The target is a helix-turn-helix protein from Sphingobacteriaceae.

Target sequence: MEKVKDEEQEQFQRDLLDFINIQFISPISIKGKRPTIRQYVEIMNIRRTTINKLTTSNGYDVPISTIRKVCKYAKISIAEFFTMFEAYLKEKESVIEK

Starting minibinder: QRYLRVRIKDGNDAAVDELASILRLPKAEMRAKVAELRKKFGRPLSGRSYDVFVHIPDDGVAMLALQEGDRPARALLAVRLPQ

Folding the sequences together gives this model.
């Protein structure tokens, strides 16, 4: 297993996780405050252990089933989710190349 | 992994200048980036304020997201942070 492949996979996982957090999770607020983990579970219909992994940002490999639940919460298609993710990546890369 | 939220009143630079201080960017640069983010949002605000969410990953790039109300963020802008 090549080190370069592992680094690219890890970067992809971090980028996807970061995208999910800034686009869908961080904006959620209950009475001006960050929701508890239990509140995230109820709002997004995502298990507590998964919410914990999403919000700790330790390179969690987000399963497609979790992405589907994020899409259901946000009322977007899976195709739209990845279109938005590609736009996120393009924006990030435009700054790094400089 | 740091995420922060800044509530900005349209026409008032105080919160933008505070964000500049937090990110260690010049105030003028931060104001220009927020204006660019606001332009990418592409529609009038329904109220007089909006939120900017900031994510600072370990690679020296901050991702800014603009949101009005309780909906997911709609406009994104990357900003290179000083080392």
């Amino acid at each position: 297993m090549e080190k370069v492949k592992d680094e690219e996979q890890e970067q992809f996982q971090r980028d996807l996780l970061d995208f999910i957090n800034i686009q869908f999770i961080s904006p959620i607020s209950i009475k001006g405050k960050r929701p508890t983990i239990r509140q995230y579970v109820e709002i997004m219909n995502i298990r507590r252990t998964t919410i914990n992994k999403l919000t700790t940002s330790n390179g969690y490999d987000v399963p497609i089933s979790t992405i589907r639940k994020v899409c259901k919460y946000a009322k977007i298609s899976i195709a739209e989710f990845f279109t938005m993710f590609e736009a996120y990546l393009k924006e990030k890369e435009s700054v790094i190349e400089k | 992994q740091r995420y922060l939220r800044v509530r900005i009143k349209d026409g008032n630079d105080a919160a933008v200048d505070e964000l500049a201080s937090i990110l260690r960017l010049p105030k003028a640069e931060m104001r220009a980036k927020v204006a660019e983010l606001r332009k990418k949002f592409g529609r009038p605000l329904s109220g007089r304020s909006y939120d900017v969410f900031v994510h600072i990953p370990d690679d020296g790039v901050a991702m800014l997201a603009l949101q009005e109300g309780d909906r997911p963020a709609r406009a994104l802008l990357a900003v290179r942070l000083p080392q």

Every structure and effect here comes from computational prediction of the interface, not from measurement.

We begin with M63L on the binder's third strand, where methionine rests against the target's Tyr88, Glu91 and Lys92. Predicted affinity is far lower than for the starting design, which remains our baseline. No reliable binding arrangement emerges. Branched leucine may be unable to follow methionine's long, flexible path.

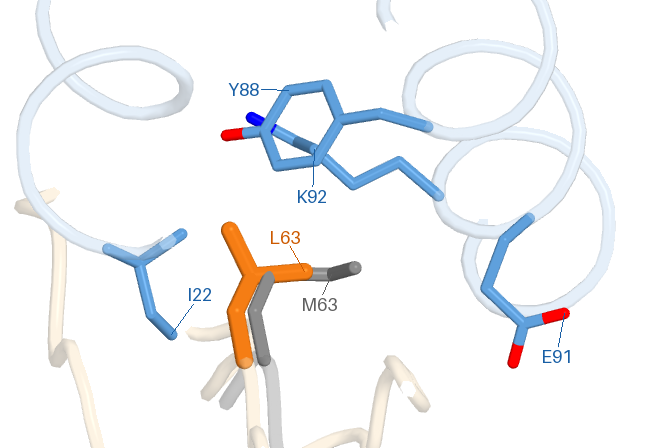
M63L, with the old side chain gray, the new one orange, and target Ile22, Tyr88, Glu91 and Lys92 blue. Throughout, dashed lines are the polar contacts of just the one model drawn; only those that persist from model to model count as bonds in the text.

Next, Y3F removes the hydroxyl from a first-strand tyrosine lying against the target's Asn21. Predicted binding is essentially unchanged, and the mutation is not kept. Phenylalanine touches target Asn21 and Ile22, so the hydroxyl seems dispensable here.

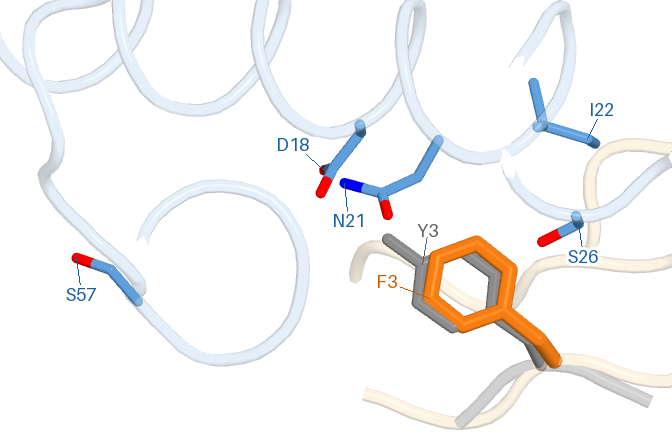
Y3F beside target Asn21 and Ile22.

On the second strand, F53T replaces a ring covering the target's loop residues Ser26 and Pro27. Predicted affinity holds steady, and so does the baseline. Threonine only grazes the target, but binder Arg5 now reaches target Pro27, perhaps compensating.

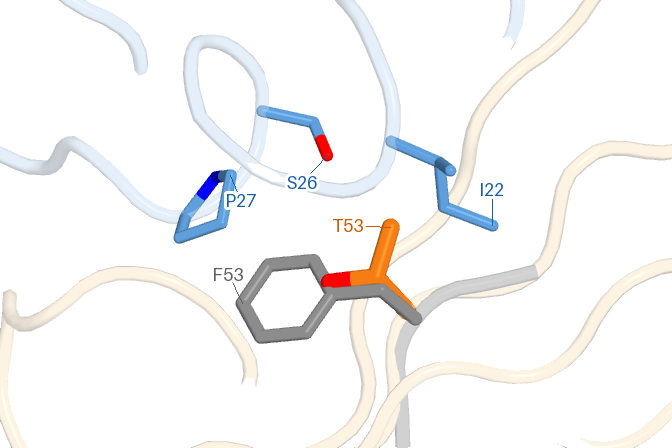
F53T near target Ile22, Ser26 and Pro27.

Now take K40R, L76R and V79E together. The binder's second-helix Lys40 forms a salt bridge with target Glu91, while its fourth-strand Leu76 meets target Tyr88 and its Val79 brushes target Val95. The predicted loss is large. With the binder's placement uncertain, contacts cannot tell us which mutation is responsible.

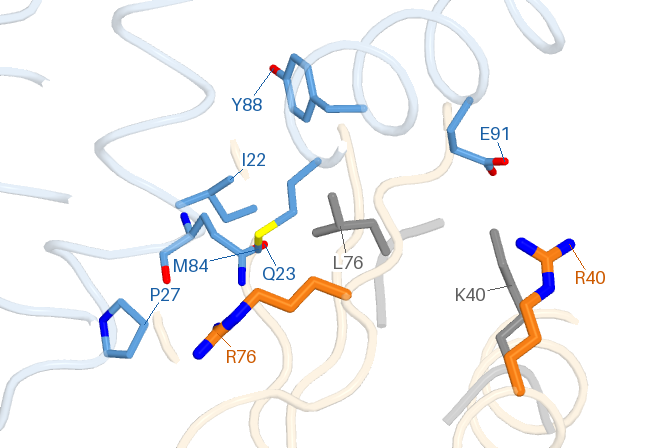
L76R and K40R laid onto the baseline pose, near target Gln23, Tyr88 and Glu91.

A78K lengthens a fourth-strand alanine that sits against target Glu91 and Val95 and hydrogen-bonds to that glutamate through its backbone. This is predicted to weaken binding sharply. The complex no longer takes a convincing shape, possibly because lysine crowds a close approach between strand and helix.

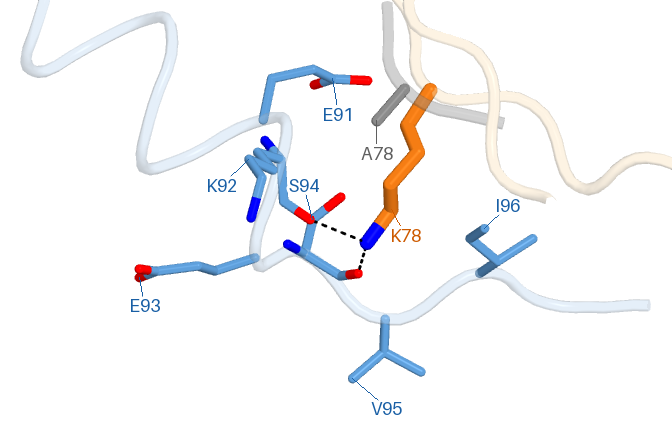
A78K among target Glu91, Lys92 and Val95.

What about A78R, at that same contact with target Glu91 and Val95? Predicted affinity again falls steeply, with no dependable arrangement. A positive charge might seem to suit the glutamate, but bulk or repulsion from target Lys92 could outweigh that attraction.

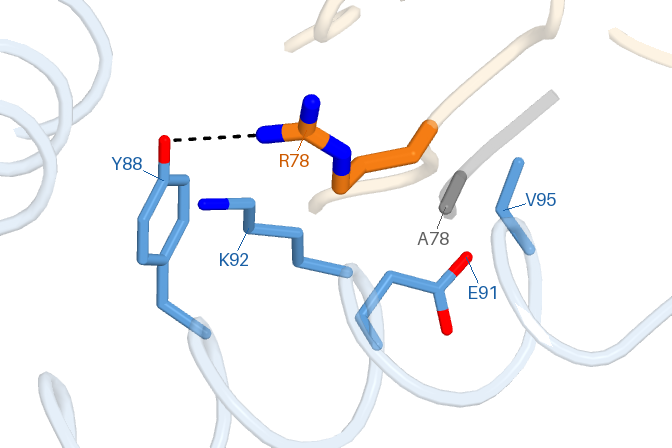
A78R with target Tyr88, Glu91, Lys92 and Val95.

The next design combines R38K, F53L and L76R. Binder Arg38, in the second helix, has no lasting target contact; Phe53 covers target Ser26 and Pro27, and Leu76 meets target Tyr88. The modelled interface improves, and all three mutations enter the baseline. Binder Lys38 stays uninvolved, Leu53 retains target Pro27, and Arg76 lies along target Tyr88 while hydrogen-bonding to target Gln23. That pairing of a greasy stem and polar tip plausibly helps, though L76R is not isolated and also appeared in an earlier loss.

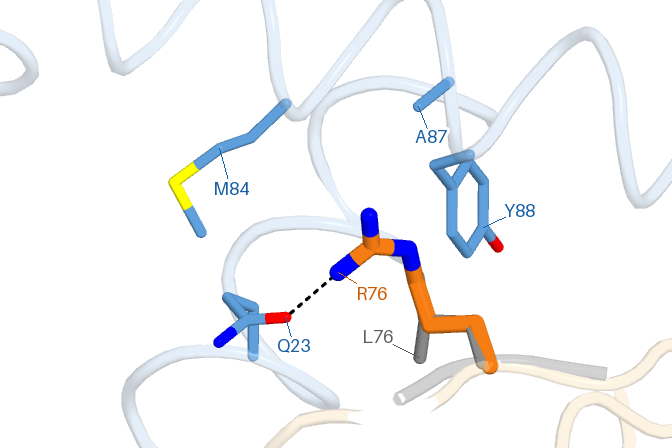
L76R with target Gln23, Met84, Ala87 and Tyr88.

From here, consider Y3H, L53Y and R76V. Binder Tyr3 now hydrogen-bonds to target Asn21, Leu53 touches target Pro27, and Arg76 spans target Gln23 and Tyr88. The modelled interface deteriorates badly. Binder Tyr53 and Val76 still pack, but His3 hardly reaches the target. Losing the bonds to target Asn21 and Gln23 may contribute.

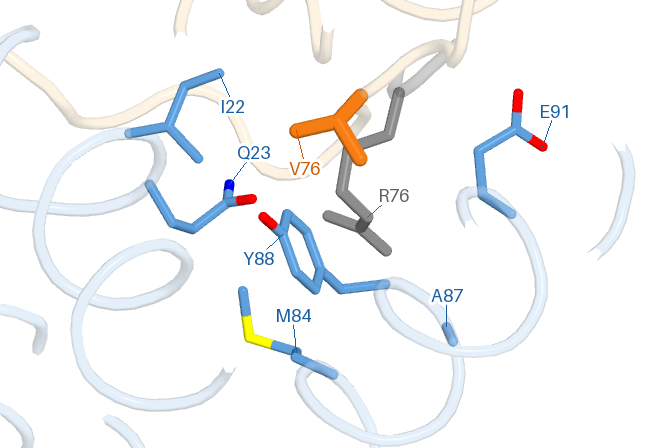
R76V near target Gln23 and Tyr88.

V61I, Q67R and L77A alter the third and fourth strands. Binder Val61 contacts target Val95, Gln67 rests on target Pro27 and bonds to its backbone, and Leu77 skims target Glu91. Predicted affinity is much lower. No credible complex remains from which to assign blame.

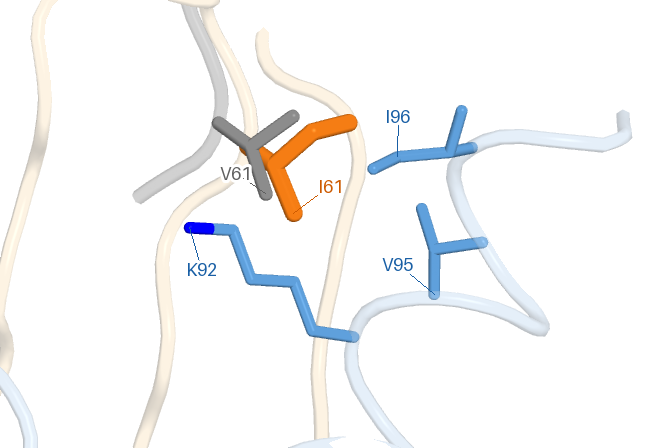
V61I beside target Lys92, Val95 and Ile96.

Then come R5L, D70L and A78W. The binder's first-strand Arg5 bonds to the backbone of target Ser26, its loop residue Asp70 grazes target Ser29, and its Ala78 adjoins target Glu91 and Val95. A large predicted loss follows. Binder Leu5 loses steady contact, Leu70 makes a backbone bond to target Tyr73, and Trp78 spreads from target Tyr88 to Val95. The binder shifts and loses its salt bridge to target Glu91, suggesting that the added bulk disturbs the fit.

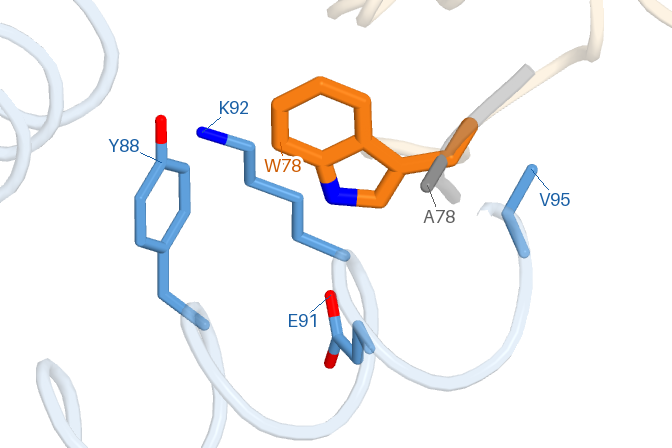
A78W against target Tyr88, Glu91, Lys92 and Val95.

D59E, M63Y and A78I all face one target helix. The binder's loop residue Asp59 pairs with target Lys92, while Met63 and Ala78 cover the target from Tyr88 to Val95. Binding is predicted to weaken greatly. Binder Tyr63 bonds to target Tyr88, but Ile78 lacks the backbone bond to target Glu91, whose salt bridge also disappears. Binder Glu59 keeps its pairing and bonds to target Gln11, yet approaches the negative target Asp15. Crowding and repulsion are both plausible.

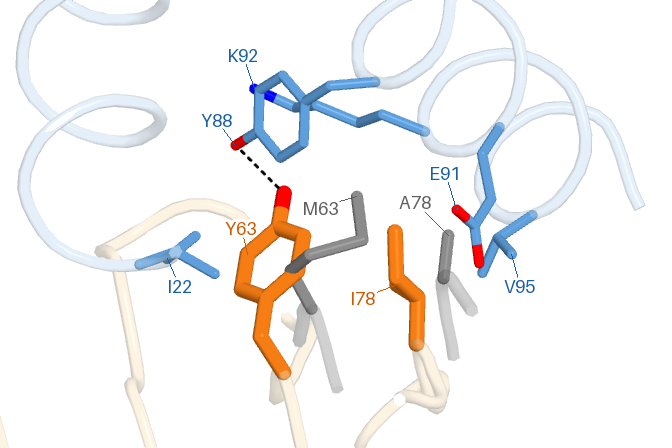
M63Y and A78I with target Ile22, Tyr88, Glu91, Lys92 and Val95.

Now Q67R comes alone, replacing the glutamine bonded to the backbone of target Pro27. Predicted affinity drops severely, and the binder finds no trustworthy position. This mutation could therefore account for the earlier loss alongside V61I and L77A, although it does not clear those two.

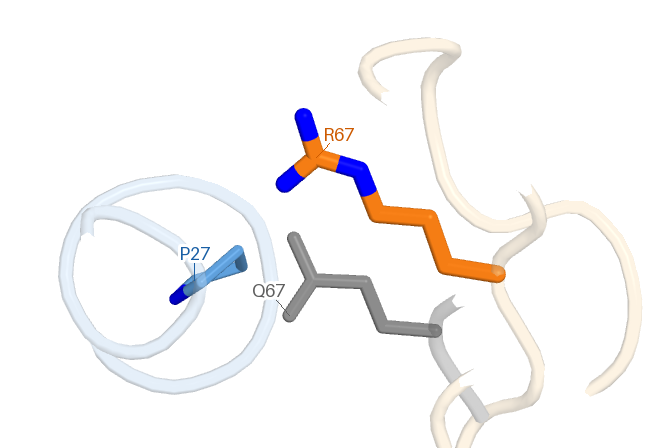
Q67R beside target Pro27.

Consider R5G, L45S and L53N. Binder Arg5 and Leu53 hold the target's loop at Ser26 and Pro27, while Leu45, in a binder loop, makes no consistent contact. The modelled interface deteriorates markedly. Binder Gly5 and Asn53 scarcely touch the target, and Ser45 stays uninvolved. Since threonine was tolerated at 53, glycine's missing side chain and weak strand preference are reasonable suspects.

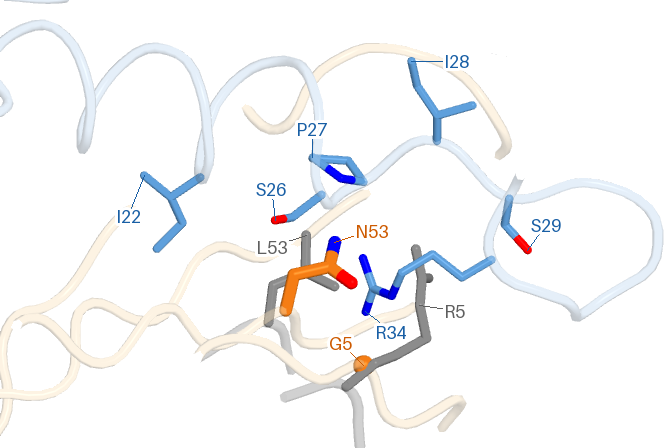
R5G and L53N near target Ile22, Ser26, Pro27 and Arg34.

Y3F, L53N and R76L revisit the contacts with target Asn21, Pro27, and Gln23 plus Tyr88, respectively. Predicted affinity is lower. Binder Phe3 and Leu76 pack without their predecessors' hydrogen bonds, and Asn53 meets target Ser26. Y3F alone was neutral earlier, which points tentatively to the other two.

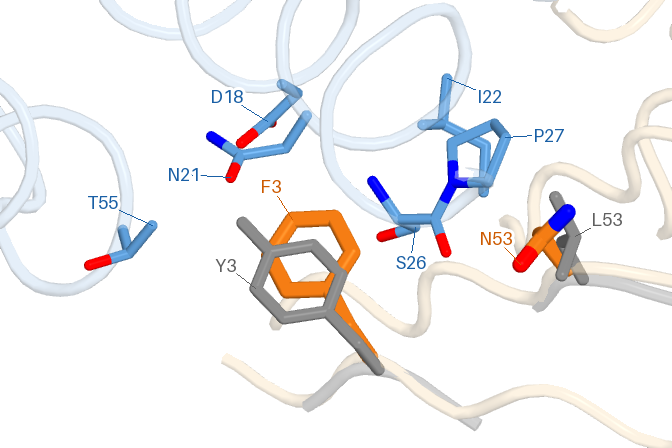
Y3F and L53N with target Asn21, Ser26 and Pro27.

Q67K puts lysine where glutamine engages target Pro27. The result is a heavy predicted loss, without a reliable complex. Both positive replacements fare alike, suggesting that this site prefers a shorter, neutral amide.

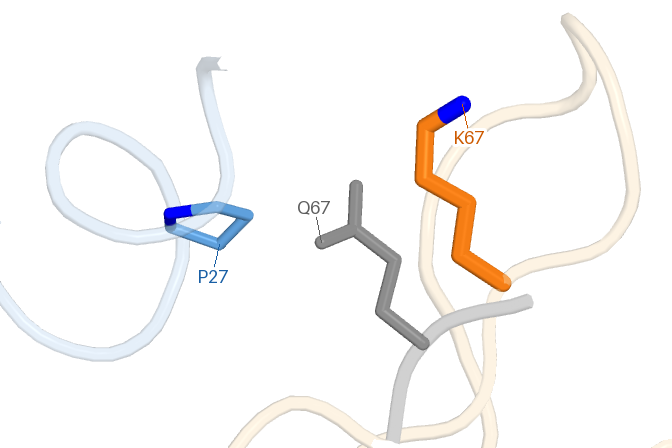
Q67K next to target Pro27.

A73P changes a binder loop alanine that touches target Pro27 and bonds through its backbone to target Gln23. It is predicted to strengthen binding and joins the baseline. Proline preserves both contacts and adds packing against target Gln23; its ring may also steady the loop.

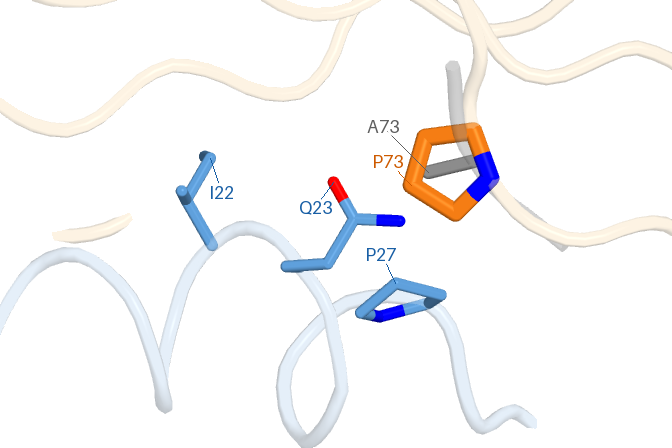
A73P with target Ile22, Gln23 and Pro27.

Next door, P72L replaces a proline that only brushes target Gln23. We get a predicted gain and carry it forward. Leucine reaches target Phe24 and Ala74, and covering that nonpolar patch probably outweighs the loss of binder Tyr3's hydrogen bond to target Asn21.

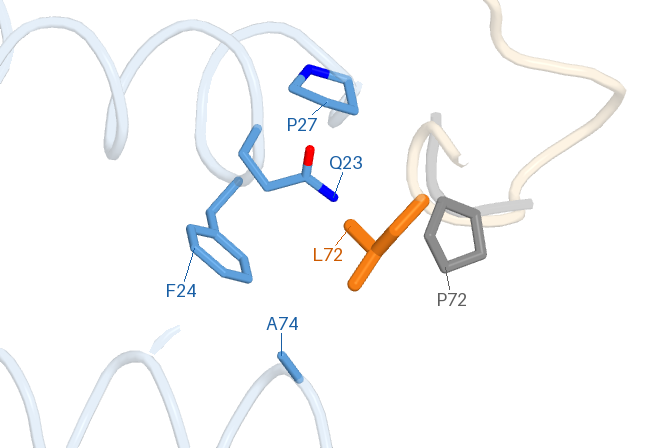
P72L among target Gln23, Phe24, Pro27 and Ala74.

Take Y3T, H55Y and P73Y. Binder Tyr3 lies on target Asn21, second-strand His55 on target Asp18, and Pro73 on target Gln23 and Pro27. Predicted affinity is far lower. Binder Tyr55 gains a bond to target Asp18, but Thr3 barely makes contact and binder Tyr73 keeps only its backbone bond. The binder's Met63 and Leu72 also lose some packing, so the cost appears spread across the interface.

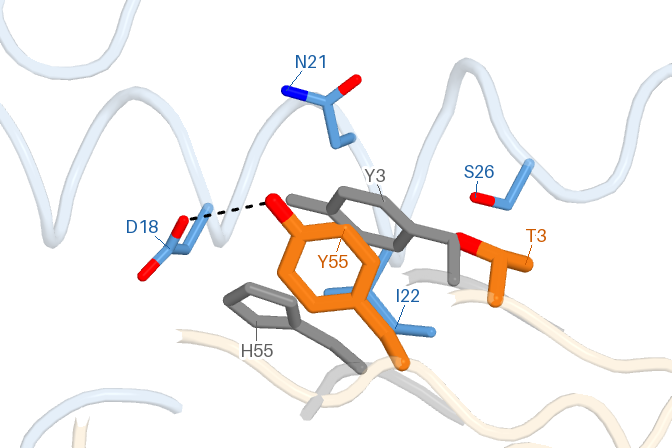
H55Y and Y3T near target Asp18, Asn21, Ile22 and Ser26.

The best design overall carries R38K, F53L, P72L, A73P and L76R. Its interface is confidently modelled, and its predicted affinity is far higher than at the start.

Final sequence: QRYLRVRIKDGNDAAVDELASILRLPKAEMRAKVAELKKKFGRPLSGRSYDVLVHIPDDGVAMLALQEGDRLPRARLAVRLPQ

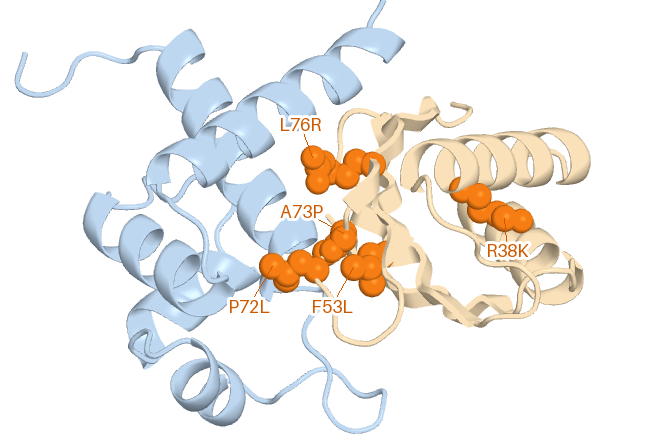
The final complex, with the target pale blue, the binder pale orange and the mutated side chains as orange spheres.

So what does this target want? Along its helix from Tyr88 to Val95, the predictions favor a binder with flexible Met63, small Ala78 and nonpolar Val61, flanked by Lys40 and Asp59 pairing with target Glu91 and Lys92. At the target's Ser26 and Pro27, they favor backbone hydrogen bonds from binder Arg5 and neutral Gln67, with some latitude at position 53. Binder Tyr3 and His55 cover target Asn21 and Asp18.

The clearest predicted gains come from the binder's loop, with hydrophobic Leu72 on target Phe24 and Ala74, and rigid Pro73 against target Gln23. Binder Arg76 bonds to that same glutamine, though its benefit is inferred from a combined change. The predictions argue against leucine at 63, positive charge at 67 and long or bulky side chains at 78, and they warn that new contacts may not repay the ones they displace.